# Nanobody variants against ApaG

The target is protein ApaG from Chromohalobacter salexigens.

Target sequence: MSELVEHIQVHVEPEYQAGESAPGDQRYVFSYTITVHNRSAHSIQLLARHWKITQSSGKVQEVRGKGVIGQQPLIGPGQQFRYTSRAVLDGPVGVMEGSYTCLDTTEQRAFEVPIAAFRLAGPNQVH

Starting nanobody: EVQLVESGGGVVQPGGSLRLSCAASGSLSSLDLIYWYRQAAGIERELIATIQSSGITDYVDSVKGRFTISRDNSENTMYLQMNSLRAEDTGLYYCAAYDLEDWKVEMYWGQGTLVTVSS

Every structure and binding outcome here is computed, with no measurement behind it.

## Step 1: I56H

We begin in the binder's CDR2, where I56 rests against target Q71. Versus the working design, for now the starting sequence, I56H is predicted to bind worse. Histidine finds no lasting contact, so its polar ring probably fits here less well than isoleucine. We keep I56.

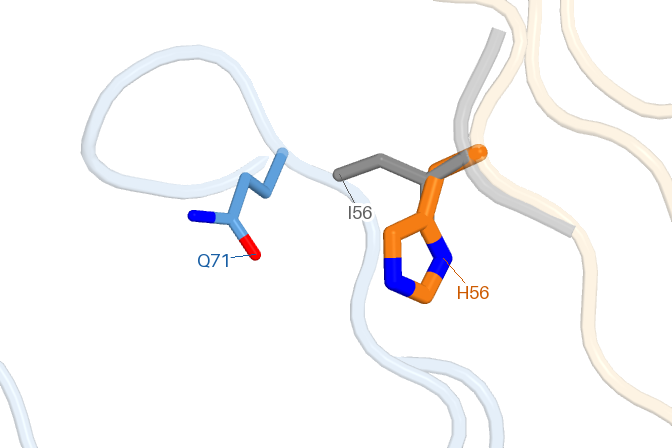
I56H beside target Q71, with the old side chain in gray, the new one in orange and the target in blue. Each close-up shows one of several predicted models, with close polar atoms joined by dashes; some don't hold up in repeat predictions, and the text doesn't count them.

## Step 2: S54N

Nearby, binder S54 only grazes target G70. Compared with the working design, S54N produces tighter predicted binding. Asparagine hydrogen-bonds to the G70 backbone, plausibly because it reaches farther than serine. N54 joins the working design.

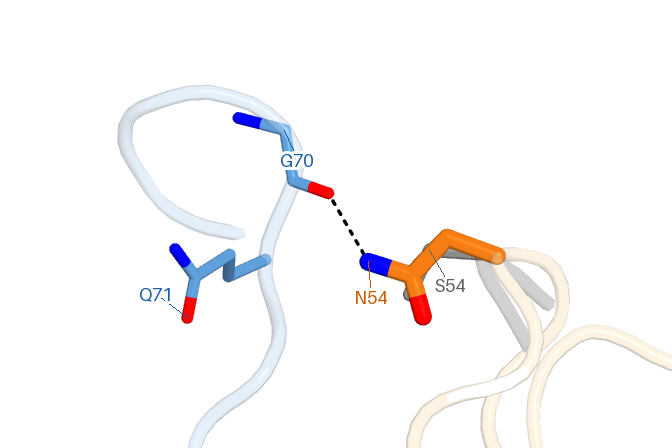
S54N with target G70 and Q71.

## Step 3: S30Q

In CDR1, S30 brushes target K66. Under S30Q, computed affinity holds steady. Glutamine settles on no partner, suggesting that this position contributes little, and we keep serine.

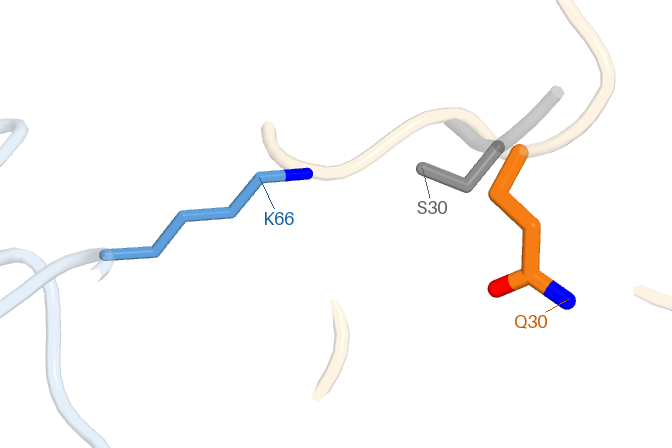
S30Q with target K66.

## Step 4: I56Q

We return to binder I56 and its contact with target Q71. The binder with I56Q is predicted to underperform the working design. Glutamine hardly reaches Q71, and binder N54 loses its hydrogen bond, although contacts appear elsewhere. Both polar replacements point toward a preference for nonpolar packing, so I56 stays.

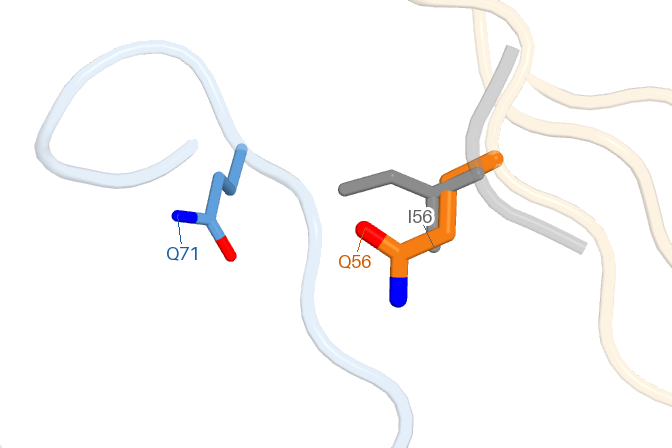
I56Q with target Q71.

## Step 5: L33I/I34L/E101R/W103F

In CDR1, L33 touches target Q45, and in CDR3, W103 covers target A48, R64 and G65. Binder I34 and E101 have no stable partners. After these four mutations, the binder shows a loss in predicted affinity, and we keep none.

I33 adds target Q72, L34 and R101 stay unengaged, and F103 gives up target A48. The smaller ring may matter, but we cannot separate the effects.

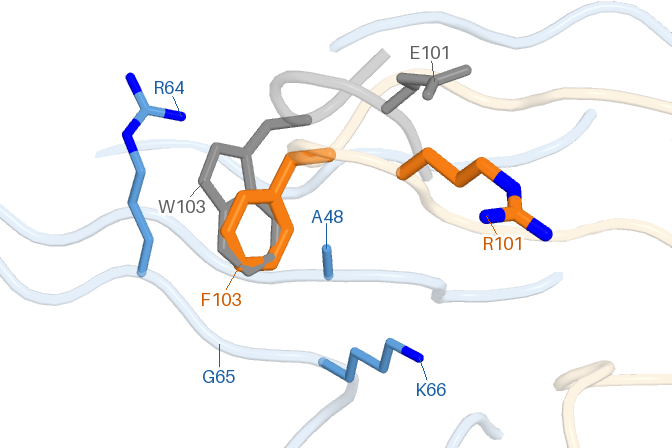
W103F and E101R with target A48, R64, G65 and K66.

## Step 6: V105P

In CDR3, V105 lies against target L47 and A110. Following V105P, the binder is expected to bind as strongly as before. Proline retains only A110, so a compact nonpolar residue seems adequate even with less contact. Valine stays.

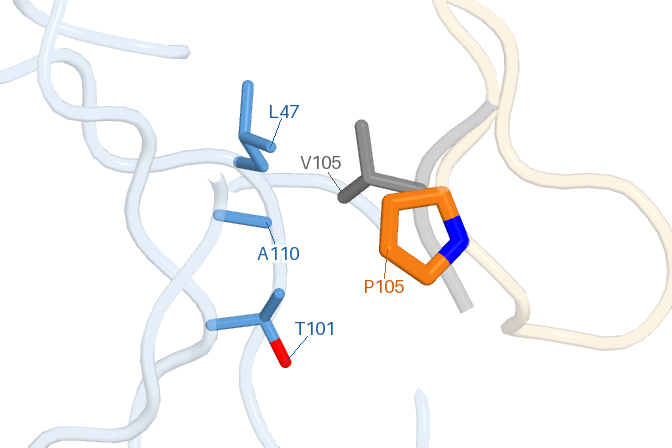
V105P with target L47, T101 and A110.

## Step 7: K104R

Next door, binder K104 has no lasting contact with ApaG. Versus the working design, K104R is predicted to bind worse. Arginine finds no partner either, but among other shifts, binder W103 leaves target R64 and G65. The cost may be indirect, through the shape of the loop. We keep lysine.

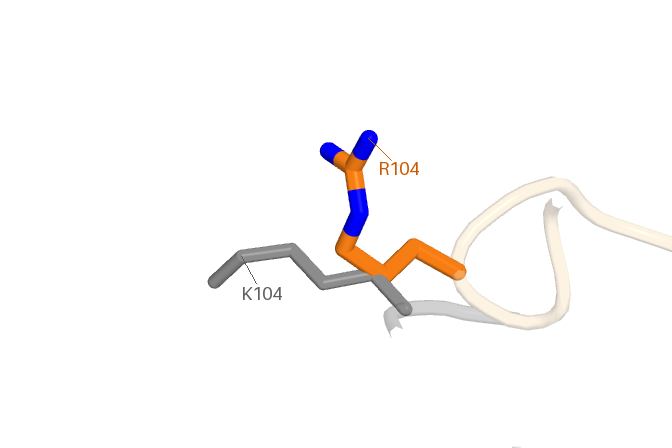
K104R, with no target residue close enough to draw.

## Step 8: V105F

Now a ring replaces binder V105, the neighbor of target L47 and A110. Compared with the working design, V105F produces equivalent modelled binding. Phenylalanine meets target L47, A48 and T101, while the binder loses contacts that include the N54 hydrogen bond. Gains and losses may cancel, and valine remains.

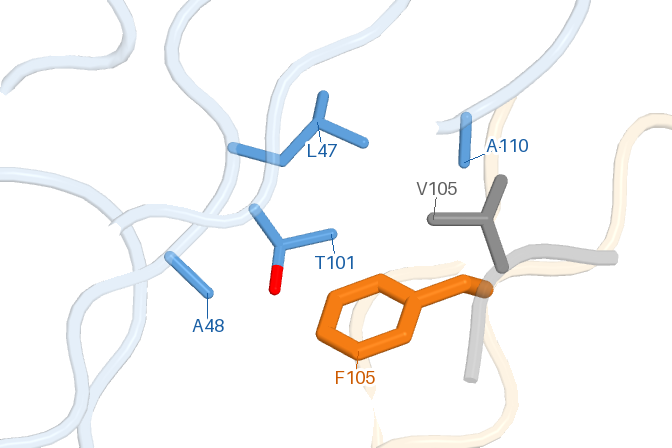
V105F with target L47, A48, T101 and A110.

## Step 9: Y35H/N54Y

In CDR1, Y35 hydrogen-bonds to target Q45 and leans on Q45, L103 and T105. Binder N54 holds the backbone of target G70. Under Y35H/N54Y, predicted affinity goes up slightly, and both mutations carry forward.

H35 keeps the hydrogen bond but sheds the packing. Y54 lies against target K66 and G70 and bonds to the K66 backbone, while binder S53 gains bonds to target Q72. These CDR2 gains may outweigh the lost packing.

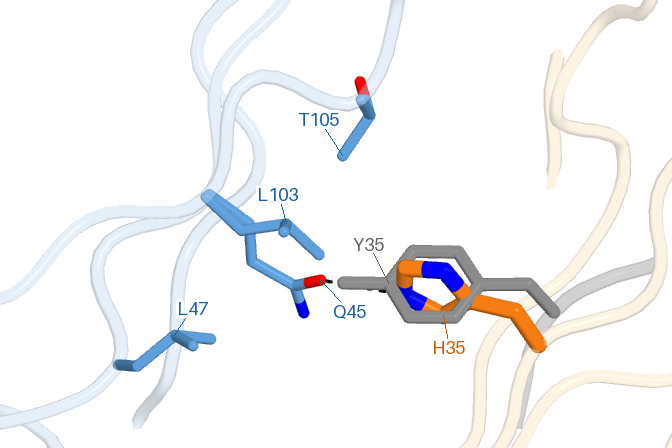
Y35H with target Q45, L47, L103 and T105.

## Step 10: Q52T

In CDR2, Q52 touches target Q72 and hydrogen-bonds to its backbone. The binder with Q52T matches the working design in predicted affinity. The shorter threonine keeps the packing without the bond, and a new bond from binder T50 to target Q45 perhaps compensates. We retain Q52.

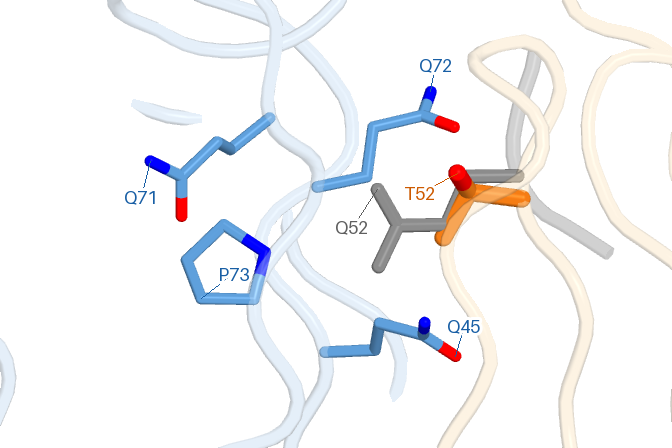
Q52T with target Q45, Q71, Q72 and P73.

## Step 11: Y54E/L100W/W103Q/V105M

Binder Y54 engages target K66 and G70. In CDR3, L100 meets target L47, W103 spans target A48 and R64 through K66, and V105 touches target A110. After these mutations, the binder shows a large loss in computed affinity, and we drop the set.

E54 lacks the backbone bond, and Q103 retains only target R64. W100 shifts to target G65 and K66, while M105 adds target L47 and T101. Trading two aromatic contacts for polar side chains is a plausible cause, though no mutation is isolated.

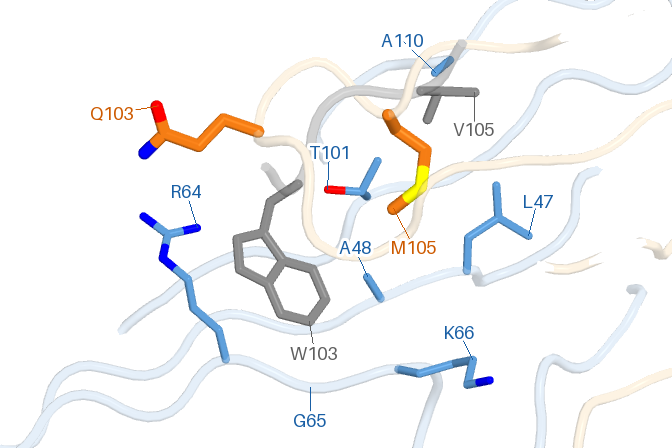
W103Q and V105M with target L47, A48, R64, G65, K66, T101 and A110.

## Step 12: W103Y

Take binder W103 alone, spread over target A48, R64, G65 and K66. Following W103Y, the binder is predicted to bind as strongly as before. Tyrosine covers the same residues, which suggests that another broad aromatic side chain can serve. Tryptophan stays.

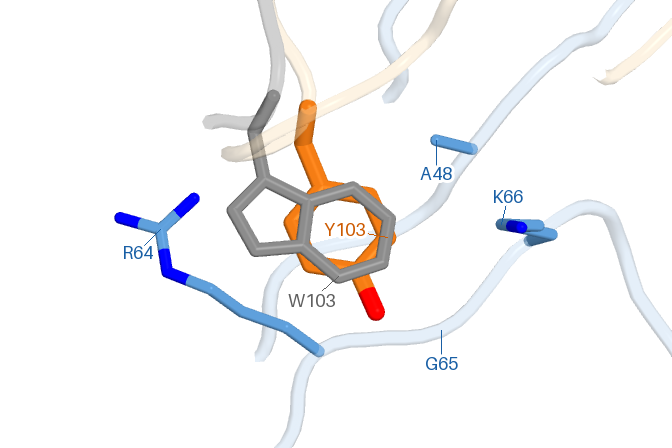
W103Y with target A48, R64, G65 and K66.

## Step 13: L33I

Back in CDR1, L33 sits against target Q45. Versus the working design, L33I is modelled to bind equally well. Isoleucine touches target L47 and Q72 instead, apparently an even trade, and we keep leucine.

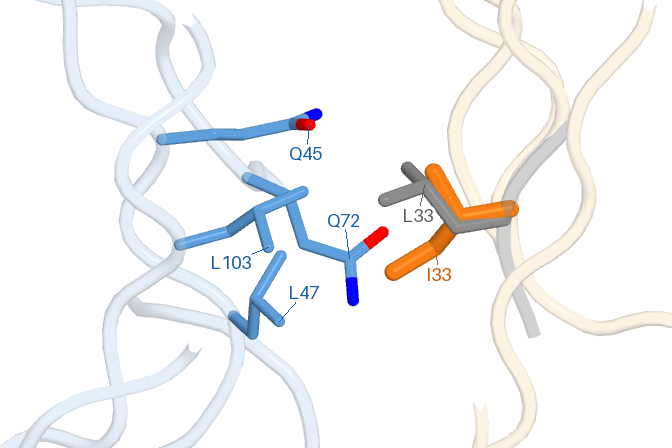
L33I with target Q45, L47, Q72 and L103.

## Step 14: L33I/Y54N/Y98L/V105P

Binder L33 contacts target Q45, and Y54 contacts target K66 and G70. In CDR3, Y98 meets target L103, and V105 meets target A110. Compared with the working design, this combination produces tighter predicted binding, and all four mutations carry forward.

I33 adds target Q72, and N54 bonds to the target's G70 backbone again. L98 touches target L47 and L103, and P105 touches target L47 and T101. Closer nonpolar packing around target L47 may explain the gain. L33I and V105P are each neutral alone in earlier backgrounds, but that does not establish Y98L as the cause.

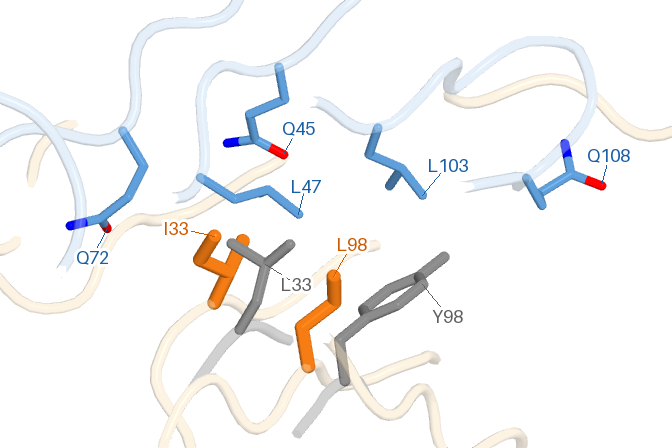
L33I and Y98L with target Q45, L47, Q72, L103 and Q108.

## Step 15: H35Y/D58F/L98G/W103F

Binder H35 bonds to target Q45, and D58 in CDR2 touches target L74. L98 sits on target L47 and L103, and W103 on target R64 through K66. Under these mutations, predicted affinity goes down sharply, and we keep none.

The nanobody now docks differently. Y35 bonds to the backbone of target I69, F58 skims target Q71, G98 has no stable partner, and F103 moves to a patch including target W51, I53 and M96. Removing the side chain at binder position 98 may undermine the original pose, but the other mutations could contribute.

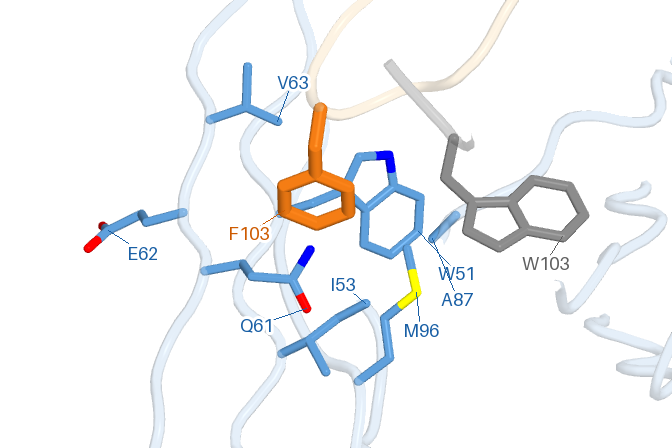
W103F, with the old binder laid onto the new pose, among target W51, I53, Q61, E62, V63, A87 and M96.

## Step 16: S53R/N54S/D58N/E101R

Binder S53 grazes target Q72, N54 bonds to target G70, D58 touches target L74, and E101 forms a salt bridge with target K66. The binder with all four mutations is predicted to match the working design, which we leave unchanged.

R53 brings positive charge near target K66, S54 loses the hydrogen bond, R101 loses the salt bridge, and N58 keeps its packing. We might expect a penalty, and the contacts do not explain its absence.

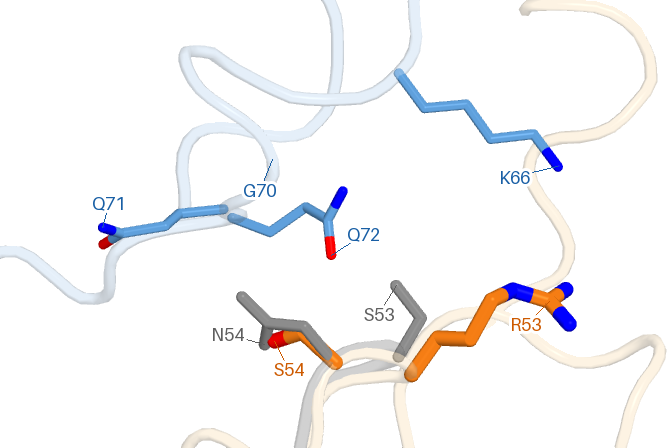
N54S and S53R with target K66, G70, Q71 and Q72.

## Step 17: H35Y

Binder H35 offers target Q45 a hydrogen bond, without steady packing. After H35Y, the binder shows a gain in predicted affinity, and we adopt it. Tyrosine keeps the bond and presses against target Q45 and L103, while binder Y37 regains its bond to the backbone of target T105. The larger ring probably fills this site better, which hints that step 9 improves despite its histidine.

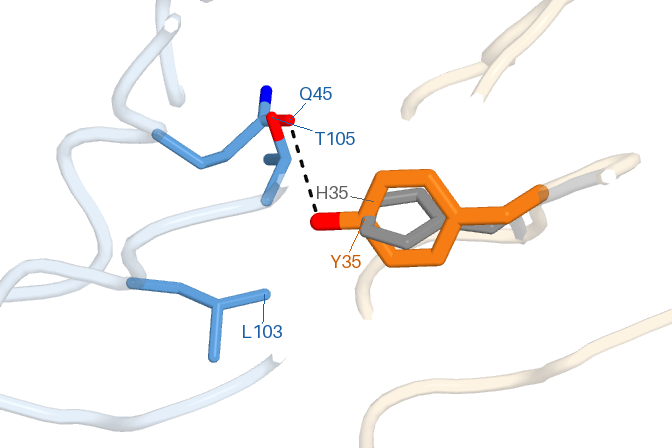
H35Y with target Q45, L103 and T105.

## The design with L33I/S54N/Y98L/V105P

The best design overall carries these four mutations and is predicted to bind far better than the start, with a confidently modelled interface.

Final sequence: EVQLVESGGGVVQPGGSLRLSCAASGSLSSLDIIYWYRQAAGIERELIATIQSNGITDYVDSVKGRFTISRDNSENTMYLQMNSLRAEDTGLYYCAALDLEDWKPEMYWGQGTLVTVSS

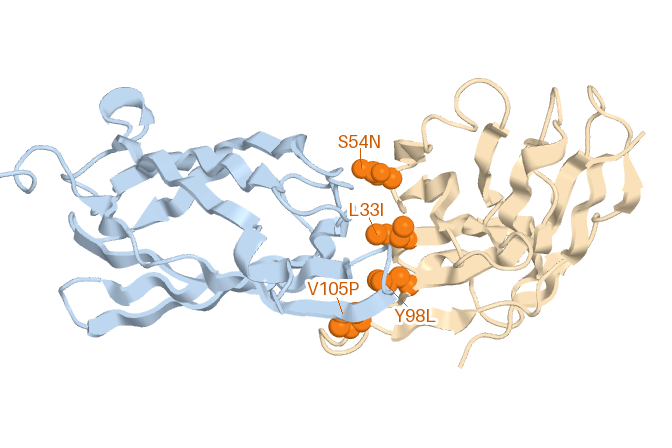
The final complex, with the target in pale blue, the binder in pale orange and side chains that differ from the start as orange spheres.

So what does ApaG want from a binder? The predictions most directly favor tyrosine at binder position 35, bonding to target Q45 and covering L103, and nonpolar isoleucine at 56 against target Q71. At binder position 54 they favor a side chain that can hydrogen-bond to the target backbone, such as asparagine, although one combination tolerates serine.

In CDR3, they favor nonpolar L98, L100 and P105 around target L47, with some freedom of size at 105. Binder position 103 suits tryptophan or tyrosine across target R64 through K66. Binder D32, Y37 and Q52 supply polar contacts to target K66, T105 and Q72, respectively, though the first two are never varied and the last accepts threonine.

The predictions disfavor histidine or glutamine at binder position 56, and arginine at 104 even though it makes no steady contact. The largest predicted losses come from combinations that include glycine at 98 or glutamine at 103, so they argue against stripping away the packing that CDR3 provides.